# Substitutions in a nanobody designed against CRRSP14

The starting design was a 124-residue nanobody with no reliably predicted position on its target, putative cysteine-rich repeat secretory protein 14 (CRRSP14) of Arabidopsis thaliana. All structures and binding outcomes here were predicted in silico, not measured.

Target sequence: LNMNNPYLYHKCSANQGEYKLGSLYKKSLDSGIQQLSKDNEVFRGGFVYMDHTDPNGTLRVYITFQCRGDIYGSHCRSCFATARAELFKRCPRDKAAIIWYDQCFLEFSSISTGGKINYDDNICIDTARARPNAKTHTGDDSVLEFLRLFENLTNIAVTKRNNFVKDVEKPALYAAGEKRFGNKKIYVMVQCTHDLTPRACVECVNHNVRQFQDCYEDKPVGLKKGARVLGRSCNFRFERYPFVNAKTSPNYLKF

Starting nanobody: QVQLQESGGGLVQAGGSLRLSCTTSGFTFDYYAFSWFRQAPGEEREFVGAISWSGENTDYADSVKGRFTISRDNAKNTFYLQMNSLKTEDTAVYYCAADQSYYFFTSSSYYDYWGQGTQVTVSS

Co-folded model of the target and the binder:
């Protein structure tokens, strides 16, 4: 079990403005985060979208937290604690902010986004190194194999429930797997925020795969050695090495 | 045009059984979740039960669990609600609903397609 949980990226969203320390907004935000931190069902299921309000019902804060689909319980709670501390340190006055770690993300906002795709602030993080000065040649089938695997995983993510979380019939909106091609394996994961419909999840993932071709293609050579696209509504990742716990990944697939 | 049509409603004595059918047509996609809802006069629509696209998963409201069974027959484009041990509080208009998506919800707001409803009346 890999215990590493590196920071990936964060965004403080200036377009929703700032709050003052001691304000009703800050009190409502802290109350919502505190309520989330004590809710064991969040960490058992690995997802919450919280529409939180002050006692008078006059201010709303929206909080989203999700663990990677193979992370539950104490590991999910540990990621939340790290994300909570760092998000407020990095974005101390913004009404909206998000932080991504390898094993989870945490977001808050003054504007409701639950159940809707948000394409803002998607980012590519690749681990491949293109060879500078490599000879140009036509592409290879590795990109096509990645796209086929990715589409198959997305289909499974939106049709199969998570067997590790009881009493949830909704599809996991997460799938991971591996495929051998030639002498190599690729390992792939897709995940949508669990508040999306299956249709929205497919749309989000398909959009991001098309929009971020440069993230996973290593033209002219083919597929990069690894990459991920982080998004507010969906993310995907592939590597040449295992990066999720197959034993705790629902519906893990070998092609 | 997508259409859903319920049938099988009627008058039945308490303790009896009915089987409702929902025939579907006009679907161009393989992925539909199906659900039954009911509505008594003056009340909001209430979730009764649902079946996943694959047929592998079902869910039921607590008030009908153990008495009602949902099934589907893809060859006939029909899905069913078998209602046993009926009670007077089961009296309602029953609606079938479908959503062009891979999973089901218990909230009626997620379903795009609805039948016209069929009346079920359970007499004491």
């Amino acid at each position: 079990l890999n215990m590493n949980n590196p920071y990936l990226y964060h965004k403080c969203s200036a377009n929703q403005g700032e709050y003052k320390l001691g304000s009703l907004y800050k009190k409502s935000l802290d109350s919502g985060i505190q309520q989330l931190s004590k809710d064991n069902e969040v960490f058992r299921g690995g997802f919450v979208y919280m529409d939180h309000t002050d006692p008078n019902g006059t201010l709303r804060v929206y909080i989203t937290f999700q663990c990677r689909g193979d992370i539950y319980g104490s590991h999910c709670r540990s990621c939340f604690a790290t994300a909570r501390a760092e998000l407020f340190k990095r974005c101390p006055r913004d009404k909206a902010a998000i932080i991504w770690y390898d094993q989870c993300f945490l977001e808050f906002s003054s504007i409701s986004t639950g159940g809707k795709i948000n394409y803002d602030d998607n980012i590519c993080i690749d681990t491949a190194r293109a060879r500078p000065n490599a000879k140009t040649h036509t592409g290879d089938d590795s990109v096509l194999e990645f796209l086929r695997l990715f589409e198959n995983l997305t289909n499974i993510a939106v049709t199969k429930r998570n067997n590790f979380v009881k009493d949830v019939e909704k599809p996991a909106l997460y799938a991971a797997g591996e495929k051998r091609f030639g002498n190599k394996k690729i390992y792939v994961m897709v995940q949508c925020t669990h508040d999306l419909t299956p249709r929205a999840c497919v749309e989000c993932v398909n959009h991001n795969v098309r929009q971020f071709q440069d993230c996973y293609e290593d033209k002219p050579v083919g597929l990069k050695k690894g990459a991920r696209v982080l998004g507010r509504s969906c993310n995907f990742r592939f590597e040449r090495y295992p990066f999720v716990n197959a034993k705790t990944s629902p519906n893990y697939l070998k092609f | 045009q997508v259409q859903l049509q319920e049938s099988g409603g009627g008058l039945v004595q308490a303790g009896g059984s009915l089987r409702l059918s929902c025939t579907t047509s006009g679907f161009t996609f393989d992925y539909y979740a199906f659900s039954w809802f009911r509505q008594a006069p003056g009340e909001e629509r209430e979730f009764v039960g649902a079946i996943s696209w694959s047929g592998e998963n079902t869910d039921y409201a607590d008030s009908v669990k153990g008495r009602f069974t949902i099934s589907r027959d893809n060859a006939k484009n029909t899905f069913y609600l078998q209602m046993n041990s009926l009670k007077t509080e089961d009296t309602a208009v029953y609606y079938c609903a479908a959503d062009q998506s891979y999973y089901f919800f218990t909230s009626s707001s997620y379903y795009d397609y609805w039948g016209q409803g069929t009346q079920v009346t359970v007499s004491s």

Numbering runs sequentially along each chain and follows no antibody scheme. Each candidate was made from the parent sequence, the best design at that point, by substitutions in the nanobody's binding loops, CDR1 to CDR3.

## Tyr103→Glu

The CDR3 substitution Tyr103→Glu ranked just as poorly as the starting design. Neither version settled into a dependable pose, so there were no contacts to compare. The parent sequence was kept.

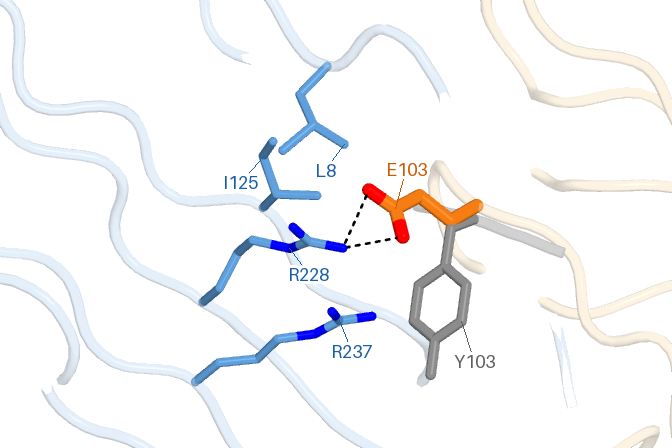
Tyr103→Glu, with the old binder overlaid on the new pose, the old side chain gray, the new one orange, and target Leu8, Ile125, Arg228 and Arg237 blue. Here and below, any dashes link polar atoms that lie close in one sampled model; some don't hold up in repeat predictions, and the text doesn't count them.

## Asp30→Ser + Thr106→Tyr

Asp30→Ser + Thr106→Tyr gave a large predicted gain and became the parent sequence. The nanobody now had a defined pose, in which Tyr106 of CDR3 lay against target helix residues Arg199, Val202 and Glu203 and made a backbone hydrogen bond to Glu203. Ser30 in CDR1 made no consistent contact.

A tyrosine ring can cover more of a valine, and of the aliphatic stems of charged residues, than threonine can. That made Tyr106 the likelier contributor, although neither substitution was tested alone.

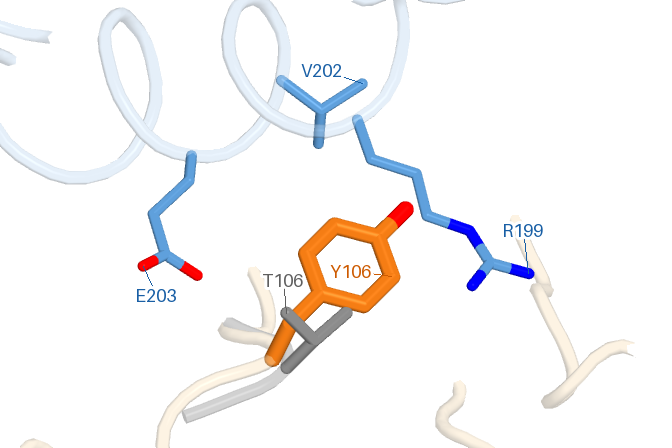
Thr106→Tyr beside target Arg199, Val202 and Glu203, with the old binder overlaid on the new pose.

## Phe105→Trp + Ser107→Glu

The candidate with Phe105→Trp + Ser107→Glu scored about level with the parent sequence and was set aside. The larger ring at 105 met the same target residues: Glu203, Asn206, His207 and Arg210. Glu107 kept serine's backbone hydrogen bond to target Glu203 and added packing there, but brought two negative charges together. Elsewhere, new hydrogen bonds may have offset lost packing and a lost salt bridge.

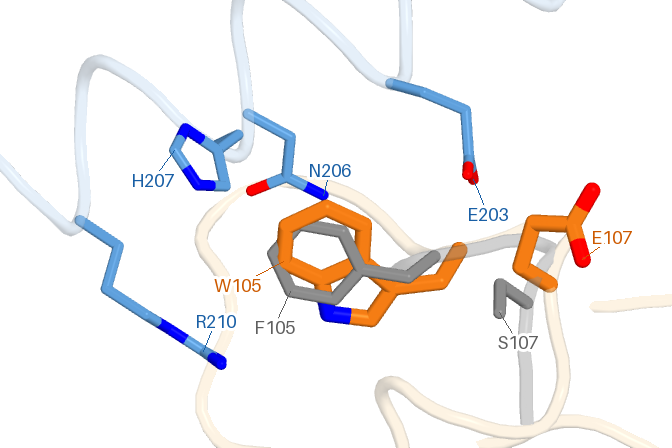
Phe105→Trp + Ser107→Glu with target Glu203, Asn206, His207 and Arg210.

## Ser101→Leu

Ser101→Leu scored far below the parent sequence and was rejected. Serine had rested against target Arg210, whereas leucine only grazed it. In CDR2, Glu56 lost its salt bridge to target Arg148, and Asn57 its hydrogen bond to the backbone of target Glu151. Although a few contacts formed elsewhere, the bulky hydrophobic side chain probably fitted this polar spot badly and shifted the loops.

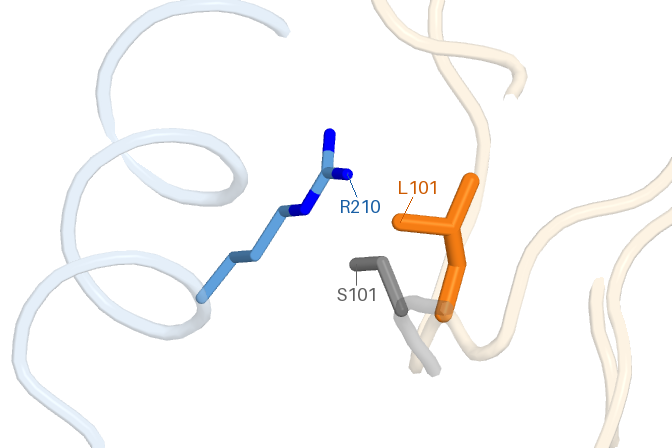
Ser101→Leu beside target Arg210.

## Ser107→Glu

On its own, Ser107→Glu left the ranking essentially unchanged and was not carried forward. Both residues hydrogen-bonded to target Glu203 through the backbone. Such a bond needs no particular side chain, which may explain the tolerance in this parent sequence.

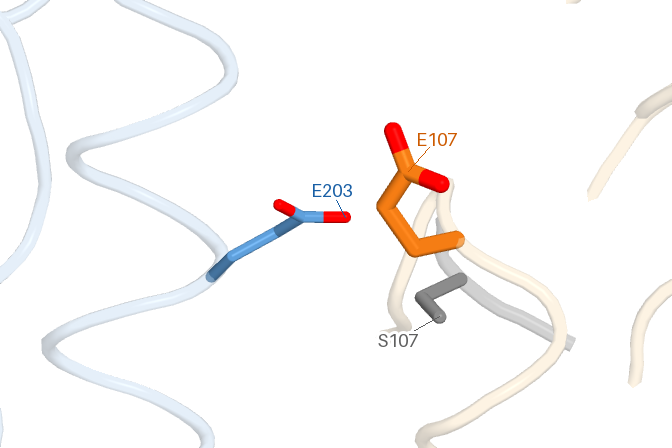
Ser107→Glu beside target Glu203.

## Gln100→Arg + Phe105→Trp

With Gln100→Arg + Phe105→Trp, the modelled interaction got stronger, and both substitutions entered the parent sequence. Position 100 had no stable target contact before or after, and Trp105 covered the same residues as phenylalanine had. Nearby, binder Ser101 gained a hydrogen bond to target Asn206 and binder Tyr102 met target Phe150, while some other hydrogen bonds disappeared.

Those same gains had accompanied Ser107→Glu without benefit. The contacts therefore did not clearly explain the improvement, and neither substitution could be credited alone.

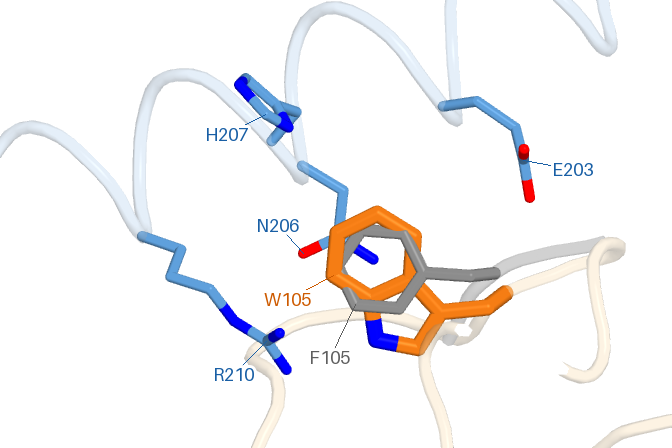
Phe105→Trp with target Glu203, Asn206, His207 and Arg210.

## Thr28→Asp + Trp105→Tyr + Tyr110→Arg

Thr28→Asp + Trp105→Tyr + Tyr110→Arg ranked worse, so the parent sequence stood. Position 28 made no lasting contact in either form. Tyr105 gained hydrogen bonds to the backbone of target Asn206 and His207 but lacked tryptophan's packing against Arg210. Arg110 kept a hydrogen bond to target His207 and also leaned against it. The smaller ring at 105 was one possible cause, but the three effects could not be separated.

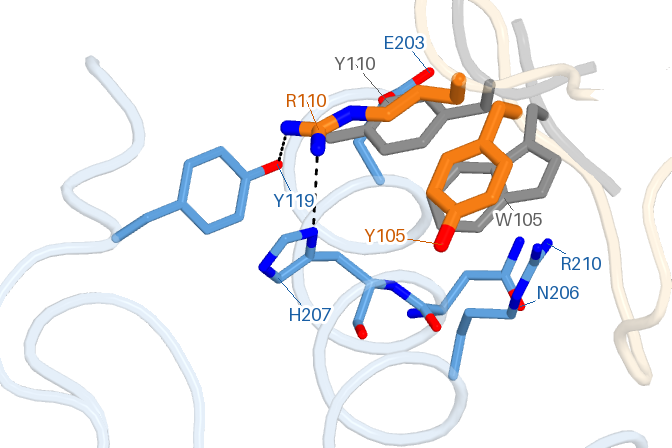
Trp105→Tyr + Tyr110→Arg with target Tyr119, Glu203, Asn206, His207 and Arg210.

## Trp53→Tyr + Ser101→His + Tyr103→Ser

Trp53→Tyr + Ser101→His + Tyr103→Ser produced a large predicted loss, left no trustworthy pose and was discarded. In the parent sequence, Trp53 had covered target Leu144, Leu147 and Arg148 and hydrogen-bonded to Glu151. Binder Ser101 had bonded to target Asn206, and binder Tyr103 had bridged two target helices at Glu151, Thr154, Asn155 and Val202. Shrinking two aromatic residues while enlarging the serine plausibly removed several supports at once.

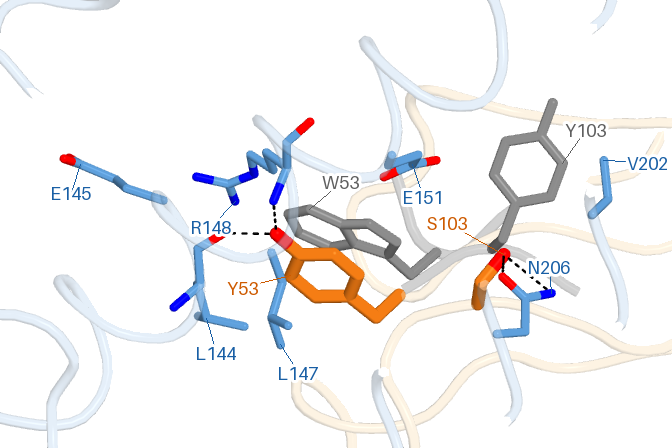
Trp53→Tyr + Tyr103→Ser with target Leu144, Glu145, Leu147, Arg148, Glu151, Val202 and Asn206.

## Phe34→Met + Ser107→His + Tyr110→Arg

The candidate carrying Phe34→Met + Ser107→His + Tyr110→Arg scored above the parent sequence and replaced it. Position 34 stayed out of steady contact. His107 kept the backbone hydrogen bond to target Glu203 and traded serine's additional hydrogen bond for packing. Where Tyr110 had bonded only to target His207, Arg110 added a hydrogen bond to target Tyr119 and a salt bridge to Glu203. Target Arg210 lost its packing with binder Trp105 but gained a bond to the backbone of binder Arg100.

Charge pairing with Glu203 was an attractive explanation. However, Arg110 had also appeared in a losing candidate, so the gain could be assigned only to the combination.

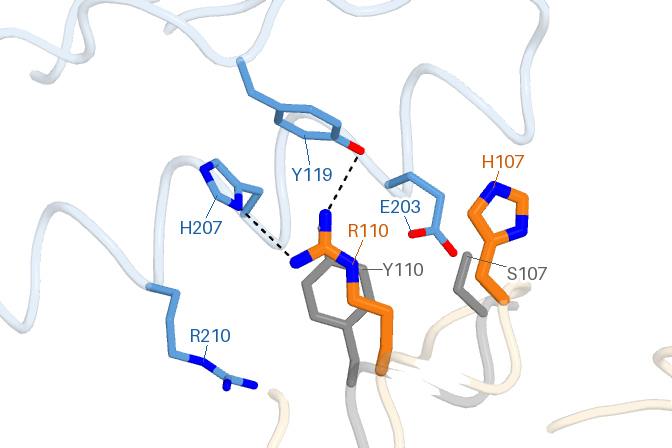
Ser107→His + Tyr110→Arg with target Tyr119, Glu203, His207 and Arg210.

## Trp53→Ala

Trp53→Ala weakened the modelled interaction and was not kept. Tryptophan had lain against target Leu144 and Leu147 and hydrogen-bonded to Glu151, while alanine held no contact. In CDR3, Ser101 and Tyr103 also lost hydrogen bonds. This single substitution suggested that the indole ring suited the site by offering a hydrophobic face to the leucines and an NH donor to the acid.

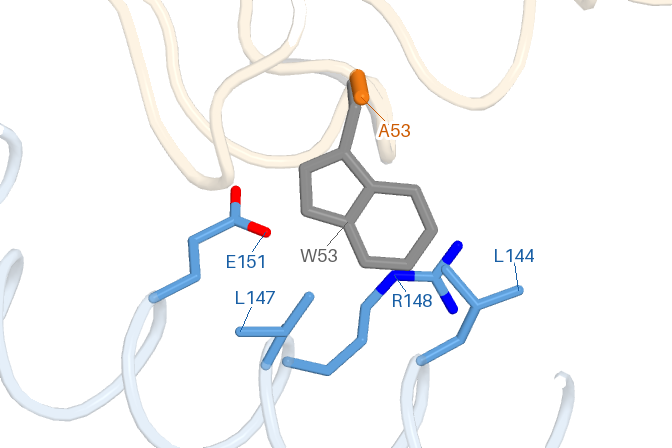
Trp53→Ala with target Leu144, Leu147, Arg148 and Glu151.

## Arg100→Glu + His107→Glu

Arg100→Glu + His107→Glu ranked far worse and was dropped. Glu100 lost the backbone hydrogen bond to target Arg210 and scarcely reached that residue. Glu107 retained histidine's contacts with target Glu203 but placed a negative charge beside it, and binder Tyr106 lost its packing there. A new salt bridge from binder Asp112 to target Arg210 evidently did not compensate. Either substitution could have been responsible.

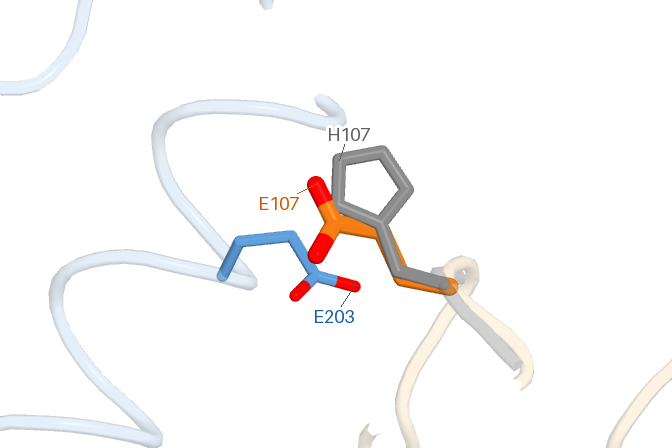
His107→Glu beside target Glu203.

## Arg100→Lys + His107→Glu

Arg100→Lys + His107→Glu was also expected to hurt binding greatly, and the parent sequence stayed. Lysine preserved both the positive charge and the backbone bond to target Arg210, so suspicion fell on repulsion between binder Glu107 and target Glu203.

Yet Glu107 had been tolerated earlier, even when close to that acid. One possible difference was that Glu203 now formed a salt bridge with binder Arg110, which a neighbouring carboxylate might make less favorable.

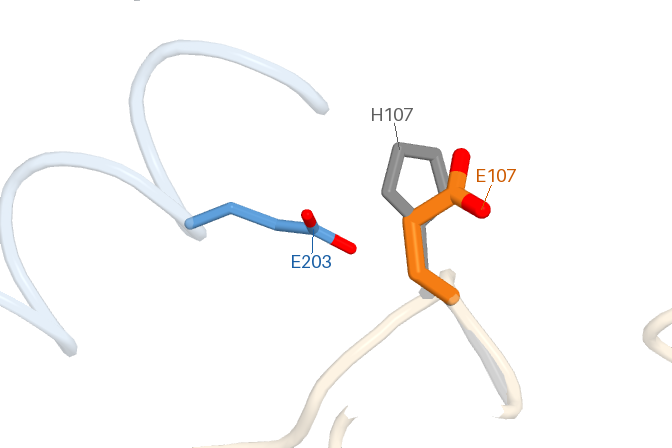
His107→Glu with target Glu203.

## His107→Gln

His107→Gln made no appreciable difference to the ranking, and histidine was retained. Glutamine reproduced the backbone hydrogen bond and the packing against target Glu203. Because glutamine is shaped like glutamate but neutral, this pointed to charge as the problem in the two preceding candidates.

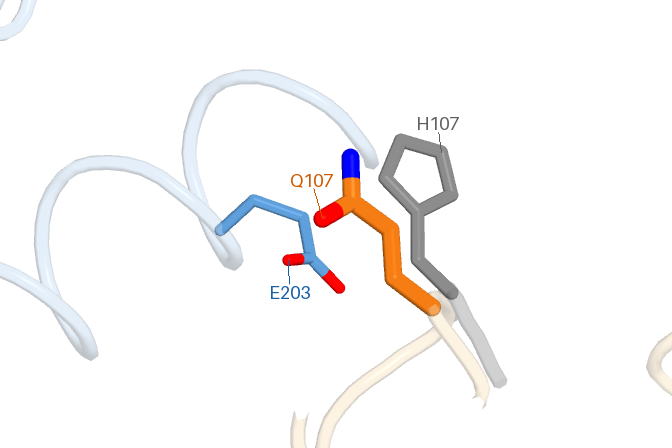
His107→Gln beside target Glu203.

## Arg100→Leu

Arg100→Leu scored about the same as the parent sequence and was not adopted. Leucine kept the backbone hydrogen bond to target Arg210, and binder Trp105 regained its packing there. Position 100 thus appeared to act through its main chain, with no need for a positive charge.

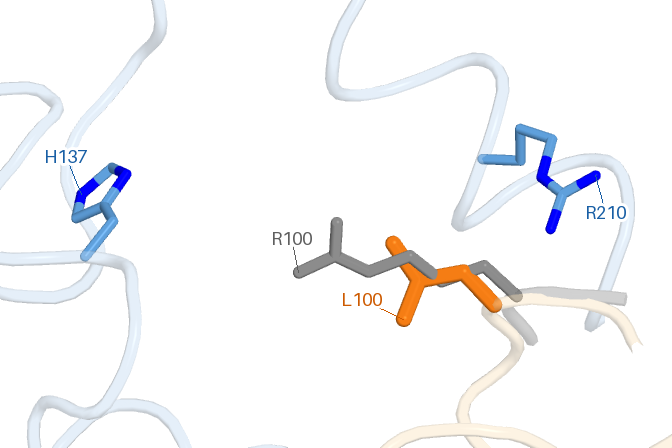
Arg100→Leu with target His137 and Arg210.

## The final design

The best design carried Asp30→Ser + Phe34→Met + Gln100→Arg + Phe105→Trp + Thr106→Tyr + Ser107→His + Tyr110→Arg. It ranked far better than the start, and its interface was predicted with confidence.

Final nanobody: QVQLQESGGGLVQAGGSLRLSCTTSGFTFSYYAMSWFRQAPGEEREFVGAISWSGENTDYADSVKGRFTISRDNAKNTFYLQMNSLKTEDTAVYYCAADRSYYFWYHSSRYDYWGQGTQVTVSS

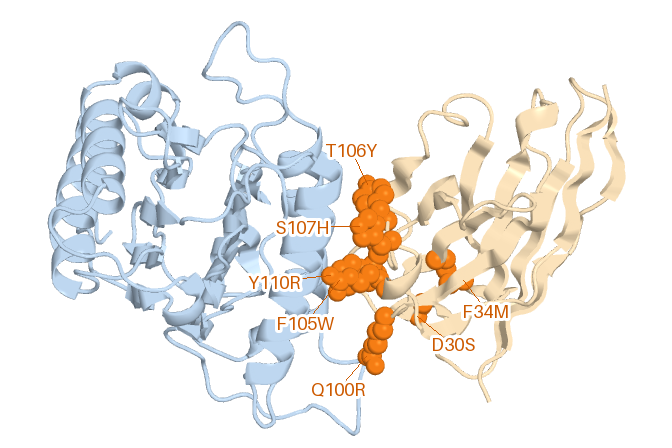
The whole final complex, with the target pale blue, the binder pale orange and the side chains that differ from the start as orange spheres.

## What this target wants from a binder

The predictions favored aromatic side chains spread across the target's helical stretches at 144–158 and 199–210. Binder Trp53 covered the two leucines, Tyr102 and Tyr103 spanned both helices, and Trp105 and Tyr106 lay along the second. Among them, a small polar serine was preferred at 101.

Complementary polar groups surrounded this core. Binder Glu56, Asp59 and Asp99 paired with target Arg148, Arg199 and Arg210 respectively, and binder Arg110 with target Glu203. Binder Ser52, Ser54 and Asn57 hydrogen-bonded to target Glu151. None of these was tested individually.

Positions 100 and 107 bonded through the backbone and allowed some variety: arginine or leucine at 100, and histidine or glutamine at 107. The predictions disfavored removing the ring at 53, adding bulk at 101 and, in the final setting, combinations that put an acid at 107 beside target Glu203.